# Reading a nanobody interface, mutant by mutant

The target is an integron-associated effector binding protein domain-containing protein: MFLNILASIRTNNFQDEHCIEKIQALWQEQEGAVKEAFAQGEPVYAVYHDYASDYKGDYSLSICRLTDGELYDFDTSEQTYQVFEADKEDSQAVLHAWQRIWQAEETGELHRDYTIDFEKYDPDQTVAVFVATQKH

The starting binder is a nanobody: EVQLVESGGGLVQAGGSLRLSCAASGFTYGYLYTGWYRQAPGKQRVVVASIRLFVLEYYPDSVKGRFTISRDNAKNTVYLQMNSLKPEDTAVYYCAKGVVVGGGGEYHWGQGTQVTVSS

Predicted structure:
Amino acid sequence: MFLNILASIRTNNFQDEHCIEKIQALWQEQEGAVKEAFAQGEPVYAVYHDYASDYKGDYSLSICRLTDGELYDFDTSEQTYQVFEADKEDSQAVLHAWQRIWQAEETGELHRDYTIDFEKYDPDQTVAVFVATQKH
Amino acid sequence: EVQLVESGGGLVQAGGSLRLSCAASGFTYGYLYTGWYRQAPGKQRVVVASIRLFVLEYYPDSVKGRFTISRDNAKNTVYLQMNSLKPEDTAVYYCAKGVVVGGGGEYHWGQGTQVTVSS
């Protein structure tokens, strides 16, 4: 699929004391675009990209929407993904999905490619984390 | 410091309605998650309504069609409208607000408000 960036930040989960504030502001500025996408029945994507290293390093986070225009910021069509679904009844479901991803990586059960990863927010209330995996 | 204060609980007869409010202070709006939970005596706290990304609402089957969550961002307040109340809805009701991201989260809970539904 092809994605276009609406807005972006650069941060680090462990070294940027303003990480949560930056992510909150990023989403708040896009409230109108998010509402418009869902009103059209379209998903919204939170895309993790330009990793400095592994999950402990700096990364960029962009709010994105689908495009099929000739101009795009990301193309996911040639990447293999492993999917981690978020529990609708868990208030921390997306965080817990990432914790499972990191644990699987640390144990060697998951081999991440560190190209682009994303959270998909569907209008039907489903949320899933897609993690780029190395090809066999 | 972030504080959440629930109000609007009380005693109501079965079939009645209540509207709960959760006023937030000490933070800006823009939290990605807002939810209502309830805890009956001896039970675990369970979700009864939530909003993700401003508009994605979730309700478990036990309350779907009877409960409605809403937000007023200008007042930094979230509401739970509870209709057709049943004795099994008796519990302490808590609001929660948070940011959920791929590296951390910040979650806040209120002190709770008692709802008692008499038969």

The site combines target helices bearing I20, W27, F38 and W98, strand residues such as Y48 and Y121, and a polar loop from D87 to Q92. The nanobody meets it with its three binding loops, CDR1 to CDR3, and part of its framework.

Every structure and effect here is predicted, and none rests on a binding measurement. Numbering runs sequentially along each chain rather than following an antibody scheme. Each mutant is compared with its parent, the best design so far.

## 1. Y58->I

In the binder's CDR2, Y58 rests against target K88 and E89 and hydrogen-bonds to E89. Would you expect Y58->I to help the binder engage?

Prediction: No, it should greatly hinder engagement. The mutant cannot be placed reliably on the target. Isoleucine lacks tyrosine's reach and hydroxyl, which probably suit this charged loop.

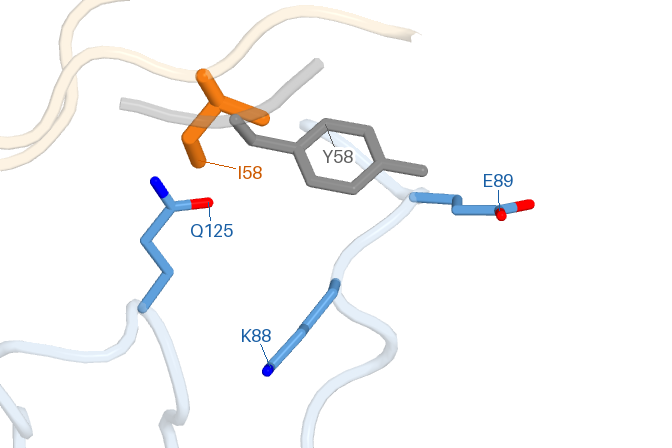
Y58->I beside target K88, E89 and Q125, with the old side chain gray, the new one orange and target residues blue. Dashes in these pictures mark polar contacts in a single prediction; the discussion ignores those that don't recur across predictions.

## 2. Y29->S and Y58->N

The backbone of CDR1's Y29 hydrogen-bonds to target Q24, while Y58 meets target K88 and E89. With Y29->S and Y58->N, would the complex be more or less stable?

Prediction: Much less stable. No dependable binding geometry emerges. The replacements are not separated, but mutant 1 suggests that losing Y58 could be enough.

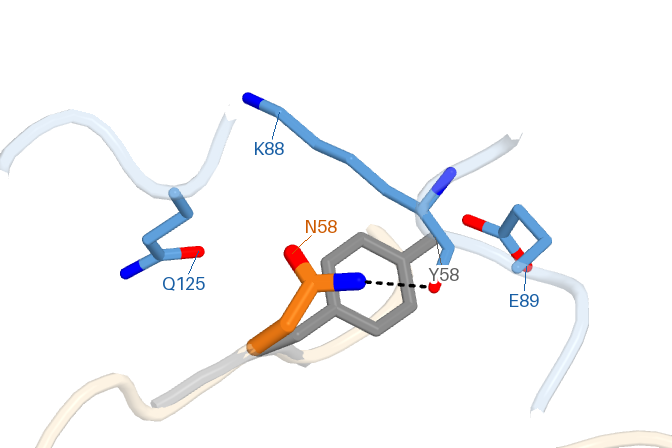
Y58->N with target K88, E89 and Q125.

## 3. V101->A

In CDR3, V101 lies against target I20 and I23. Does V101->A improve binding, or is it a liability?

Prediction: It improves binding, and this mutant becomes the parent. Alanine keeps the I23 contact and gives up I20. A smaller side chain may let the loop settle more comfortably against the helix.

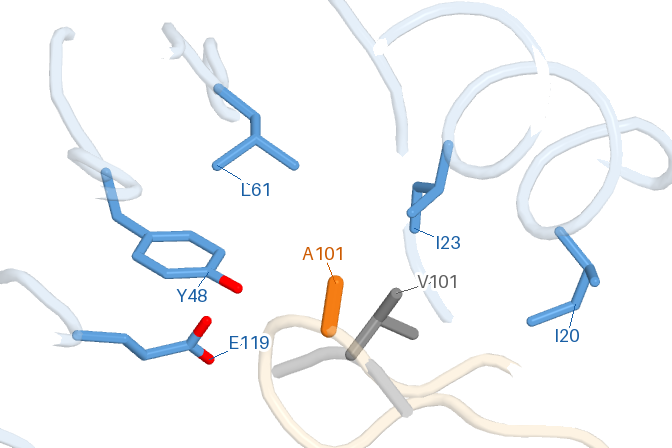
V101->A among target I20, I23, Y48, L61 and E119.

## 4. L53->Y

CDR2's L53 nestles among target W27, F38 and Y121. Does the L53->Y mutant retain, exceed or fall short of the parent's binding?

Prediction: It falls far short. Its position on the target becomes uncertain. This aromatic cluster plausibly accommodates leucine but has no room for a longer, rigid ring with a polar tip.

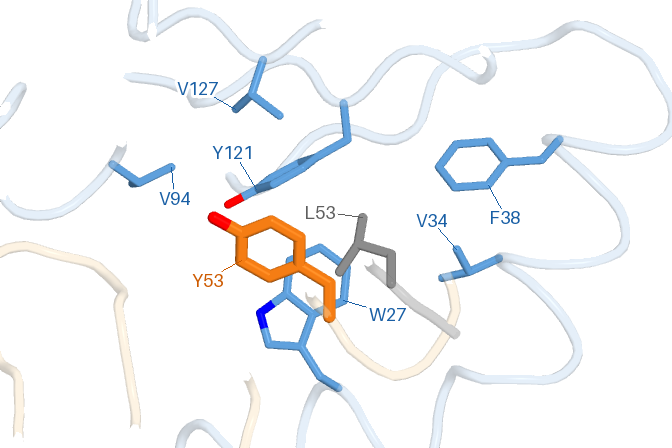
L53->Y amid target W27, V34, F38 and Y121.

## 5. V55->Y and G102->F

CDR2's V55 touches target K35 and F38, and the backbone of CDR3's G102 hydrogen-bonds to target N13 and Y48. Is a mutant with V55->Y and G102->F likely to gain or lose affinity?

Prediction: Likely to lose a great deal. No convincing complex forms. Either ring could crowd the interface, and replacing glycine may also distort the bonded backbone.

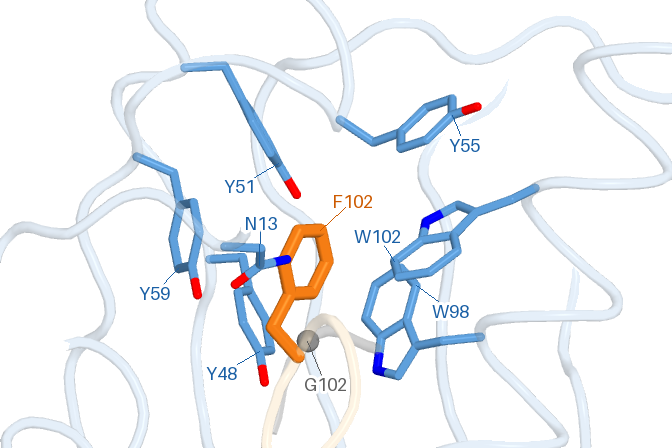
G102->F near target N13, Y48, W98 and W102.

## 6. E57->N

E57 in CDR2 hydrogen-bonds through its backbone to target Q125. Would you expect E57->N to help engagement?

Prediction: No, it should hinder engagement. Asparagine keeps the same backbone bond, so the contacts do not explain the loss.

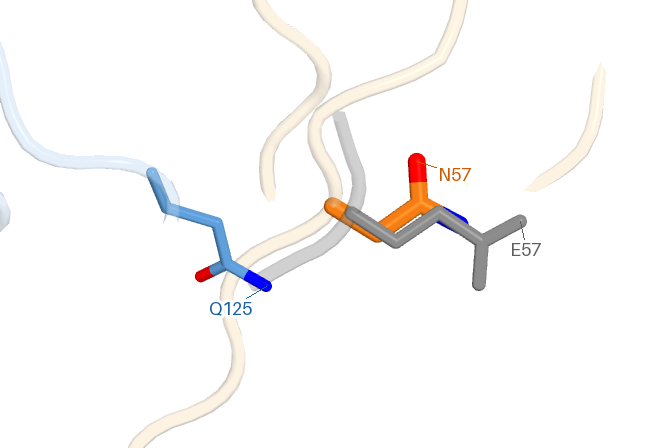
E57->N next to target Q125.

## 7. Y29->K and L53->Y

In the current parent, Y29 leans on target Q24, and L53 sits among target W27, F38 and Y121. Would Y29->K with L53->Y make the complex more or less stable?

Prediction: Far less stable. The binder finds no reliable placement. L53->Y does this on its own, so we learn little about lysine at 29.

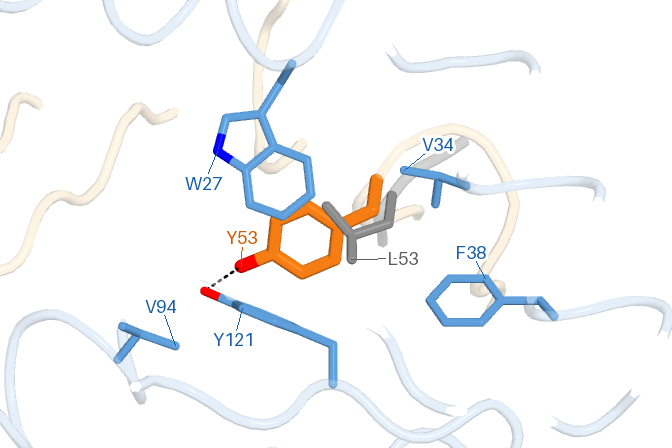
L53->Y with target W27, V34, F38, V94 and Y121.

## 8. Y29->D

Y29->D swaps the CDR1 ring lying against target Q24 for a short acidic side chain. Is that an improvement or a liability?

Prediction: Neither; it's neutral, and the parent stays. D29 contacts target Q28, while binder Y31 takes over against Q24. That rearrangement may compensate for the missing ring.

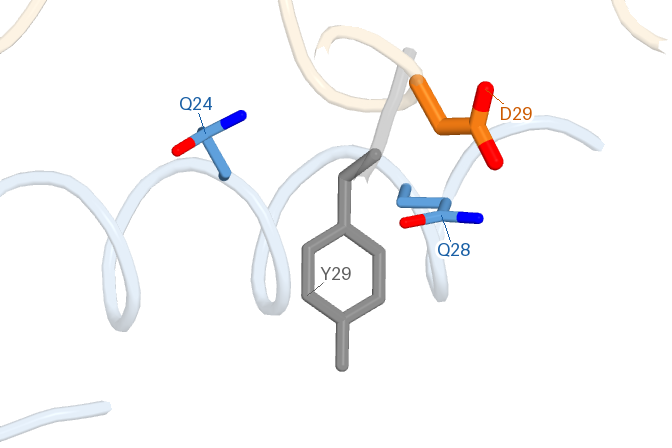
Y29->D beside target Q24 and Q28.

## 9. L32->T

CDR1's L32 rests on target W27. Does the L32->T mutant match, exceed or fall short of the parent's binding?

Prediction: It roughly matches it, and is not carried forward. Threonine still reaches W27, suggesting that this contact does not need leucine's full hydrophobic bulk.

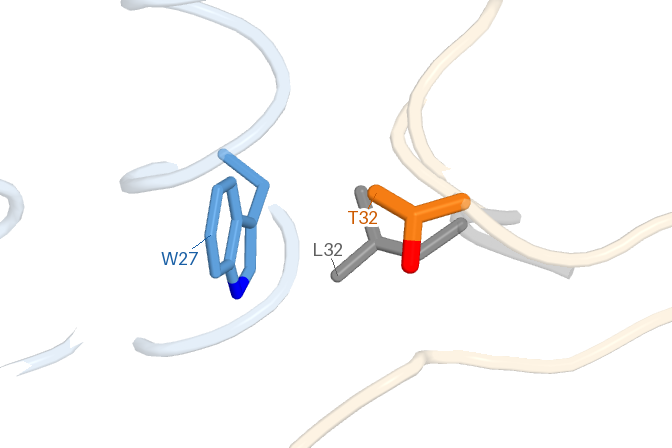
L32->T against target W27.

## 10. Y33->T and V55->L

Y33 in CDR1 lies against target S91, and V55 in CDR2 against target K35 and F38. Are Y33->T and V55->L together likely to raise or lower affinity?

Prediction: Likely to lower it sharply. T33 still meets S91, and L55 adds target V34 to valine's contacts, but binder F54 loses its hold on V34. Leucine may displace its neighbor, or threonine may cover S91 poorly; the pair leaves this open.

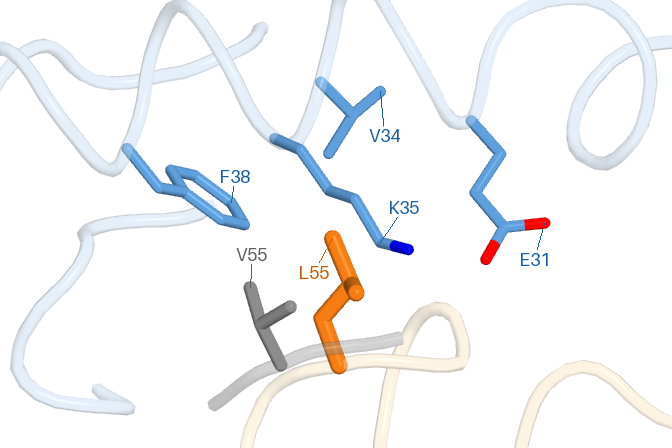
V55->L alongside target E31, V34, K35 and F38.

## 11. Y31->H

CDR1's Y31 only grazes target Q24. Should Y31->H help the binder engage?

Prediction: No, engagement seems unaffected, so the parent is kept. Histidine makes no lasting target contact, which fits a peripheral position with little to lose.

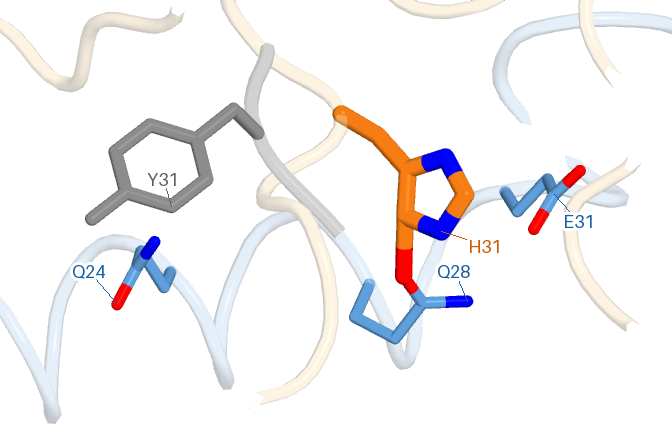
Y31->H near target Q24, Q28 and E31.

## 12. G103->F and Y107->E

In CDR3, G103 skims target N13, L95, W98 and W102. Binder Y107 touches target S91 and Q92 and hydrogen-bonds to the S91 backbone. With G103->F and Y107->E, would the complex be more or less stable?

Prediction: Much more stable, making this the new parent. F103 fits against target N13, Y48, W98 and W102, while E107 hydrogen-bonds to S91 and stays against Q92. Framework Y37 gains a bond to the target's E89 backbone, although binder F54 leaves W27 and G102 loses its bond to Y48.

Filling an aromatic hollow could help, as could offering the polar loop a carboxylate. Neither replacement can take sole credit.

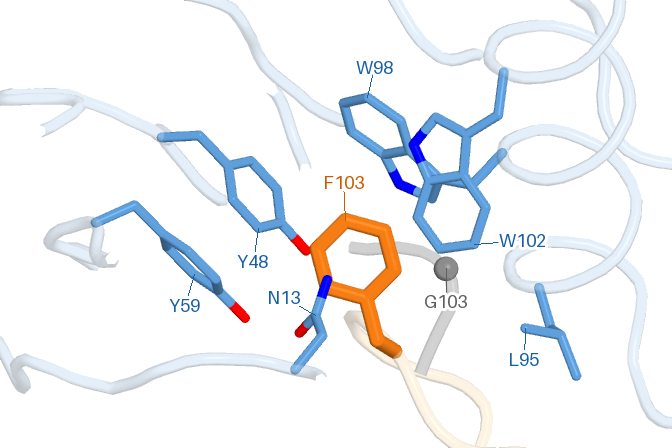
G103->F among target N13, Y48, L95, W98 and W102.

## 13. F103->G and G104->I

The parent's F103 contacts target N13, Y48, W98 and W102, while its CDR3 neighbor G104 just brushes target I20 and L95. Does F103->G with G104->I improve binding, or is it a liability?

Prediction: It improves binding, and both replacements pass into the parent. G103 again makes only glancing contact, while I104 settles against target N13, C19 and I20. A branched hydrophobic side chain at this helix may more than repay the lost ring.

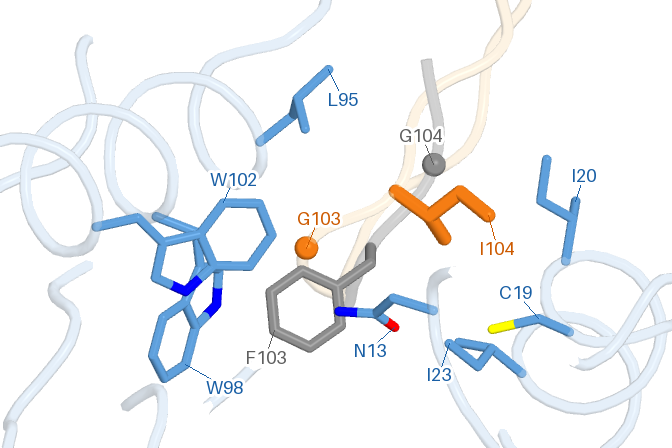
F103->G and G104->I with target N13, C19, I20, W98 and W102.

## 14. Y33->S

CDR1's Y33 still lies against target S91. Does the Y33->S mutant retain, exceed or fall short of the parent's binding?

Prediction: It falls far short. Serine hydrogen-bonds to the S91 backbone, and binder R52, F54 and V100 gain contacts. However, binder Y29 loses target I20 and E21, and Y37 loses its bond to the E89 backbone. The ring at 33 may set how the whole binder sits, which would also fit the threonine in mutant 10.

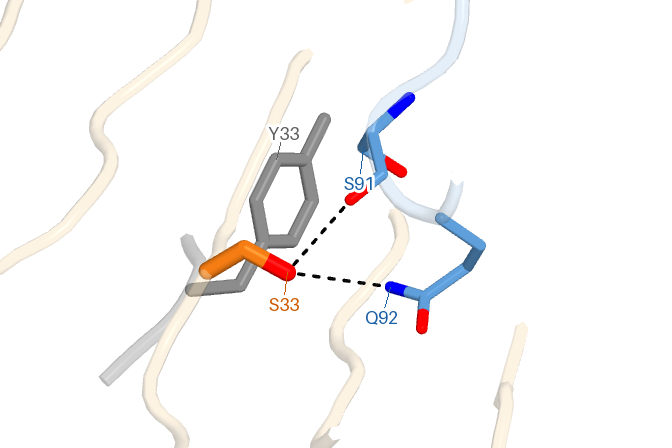
Y33->S beside target S91 and Q92.

## 15. L32->T and Y58->V

Binder L32 touches target W27, while Y58 spans target K88, E89 and Q125 and hydrogen-bonds to E89. Is a mutant with L32->T and Y58->V likely to gain or lose affinity?

Prediction: Likely to lose heavily. T32 keeps W27, but V58 reaches only Q125, and binder Y37 loses its E89 backbone bond while gaining one to S91. L32->T is neutral in an earlier parent, so the likelier cause is valine being too short to reach the charged loop.

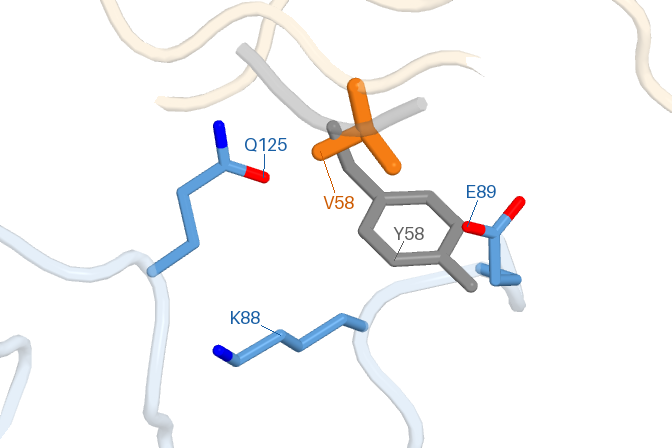
Y58->V with target K88, E89 and Q125.

## 16. A101->L and G105->H

In CDR3, A101 now lightly brushes target I23, Q24 and V94, and G105 skims target I20, Q92 and L95. Would you expect A101->L with G105->H to help engagement?

Prediction: No, it should hinder it severely. L101 presses on I23, and H105 meets Q92 and L95 and hydrogen-bonds to Q92, but binder Y37 loses its bond to the E89 backbone. Added bulk at either position may shift the binder, costing more than the new contacts return.

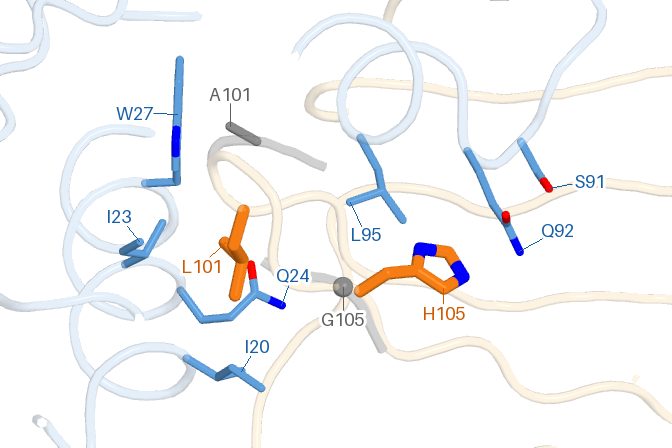
A101->L and G105->H near target I20, I23, Q24, Q92 and L95.

## What this target wants

The best design is mutant 13, which carries V101->A, G104->I and Y107->E and is predicted to bind far better than the start: EVQLVESGGGLVQAGGSLRLSCAASGFTYGYLYTGWYRQAPGKQRVVVASIRLFVLEYYPDSVKGRFTISRDNAKNTVYLQMNSLKPEDTAVYYCAKGVVAGGIGEEHWGQGTQVTVSS

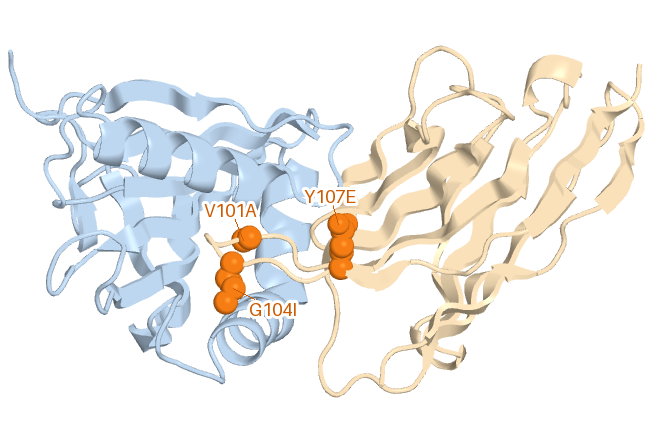
The final complex, with the target pale blue, the binder pale orange and side chains that differ from the start as orange spheres.

Along the target's polar loop, the predictions favor tyrosine at binder positions 33 and 58, supported by hydrogen bonds from Y37 and R52. Every mutant that shrinks residue 33 or 58 fares much worse. In CDR2, they also prefer leucine to tyrosine at 53, facing the target's W27, F38 and Y121, and glutamate to asparagine at 57.

In CDR3, they favor a small alanine at 101, hydrophobic isoleucine at 104 beside glycine at 103, and glutamate at 107 within bonding reach of target S91. Of these, only the alanine is tested alone. CDR1 positions 29, 31 and 32 each tolerate a replacement without gaining from it.

The predictions argue against extra bulk at 53 and, less certainly because those replacements come in pairs, at 55, 101, 102 and 105. A new contact seems of little use here if it unsettles the fit elsewhere.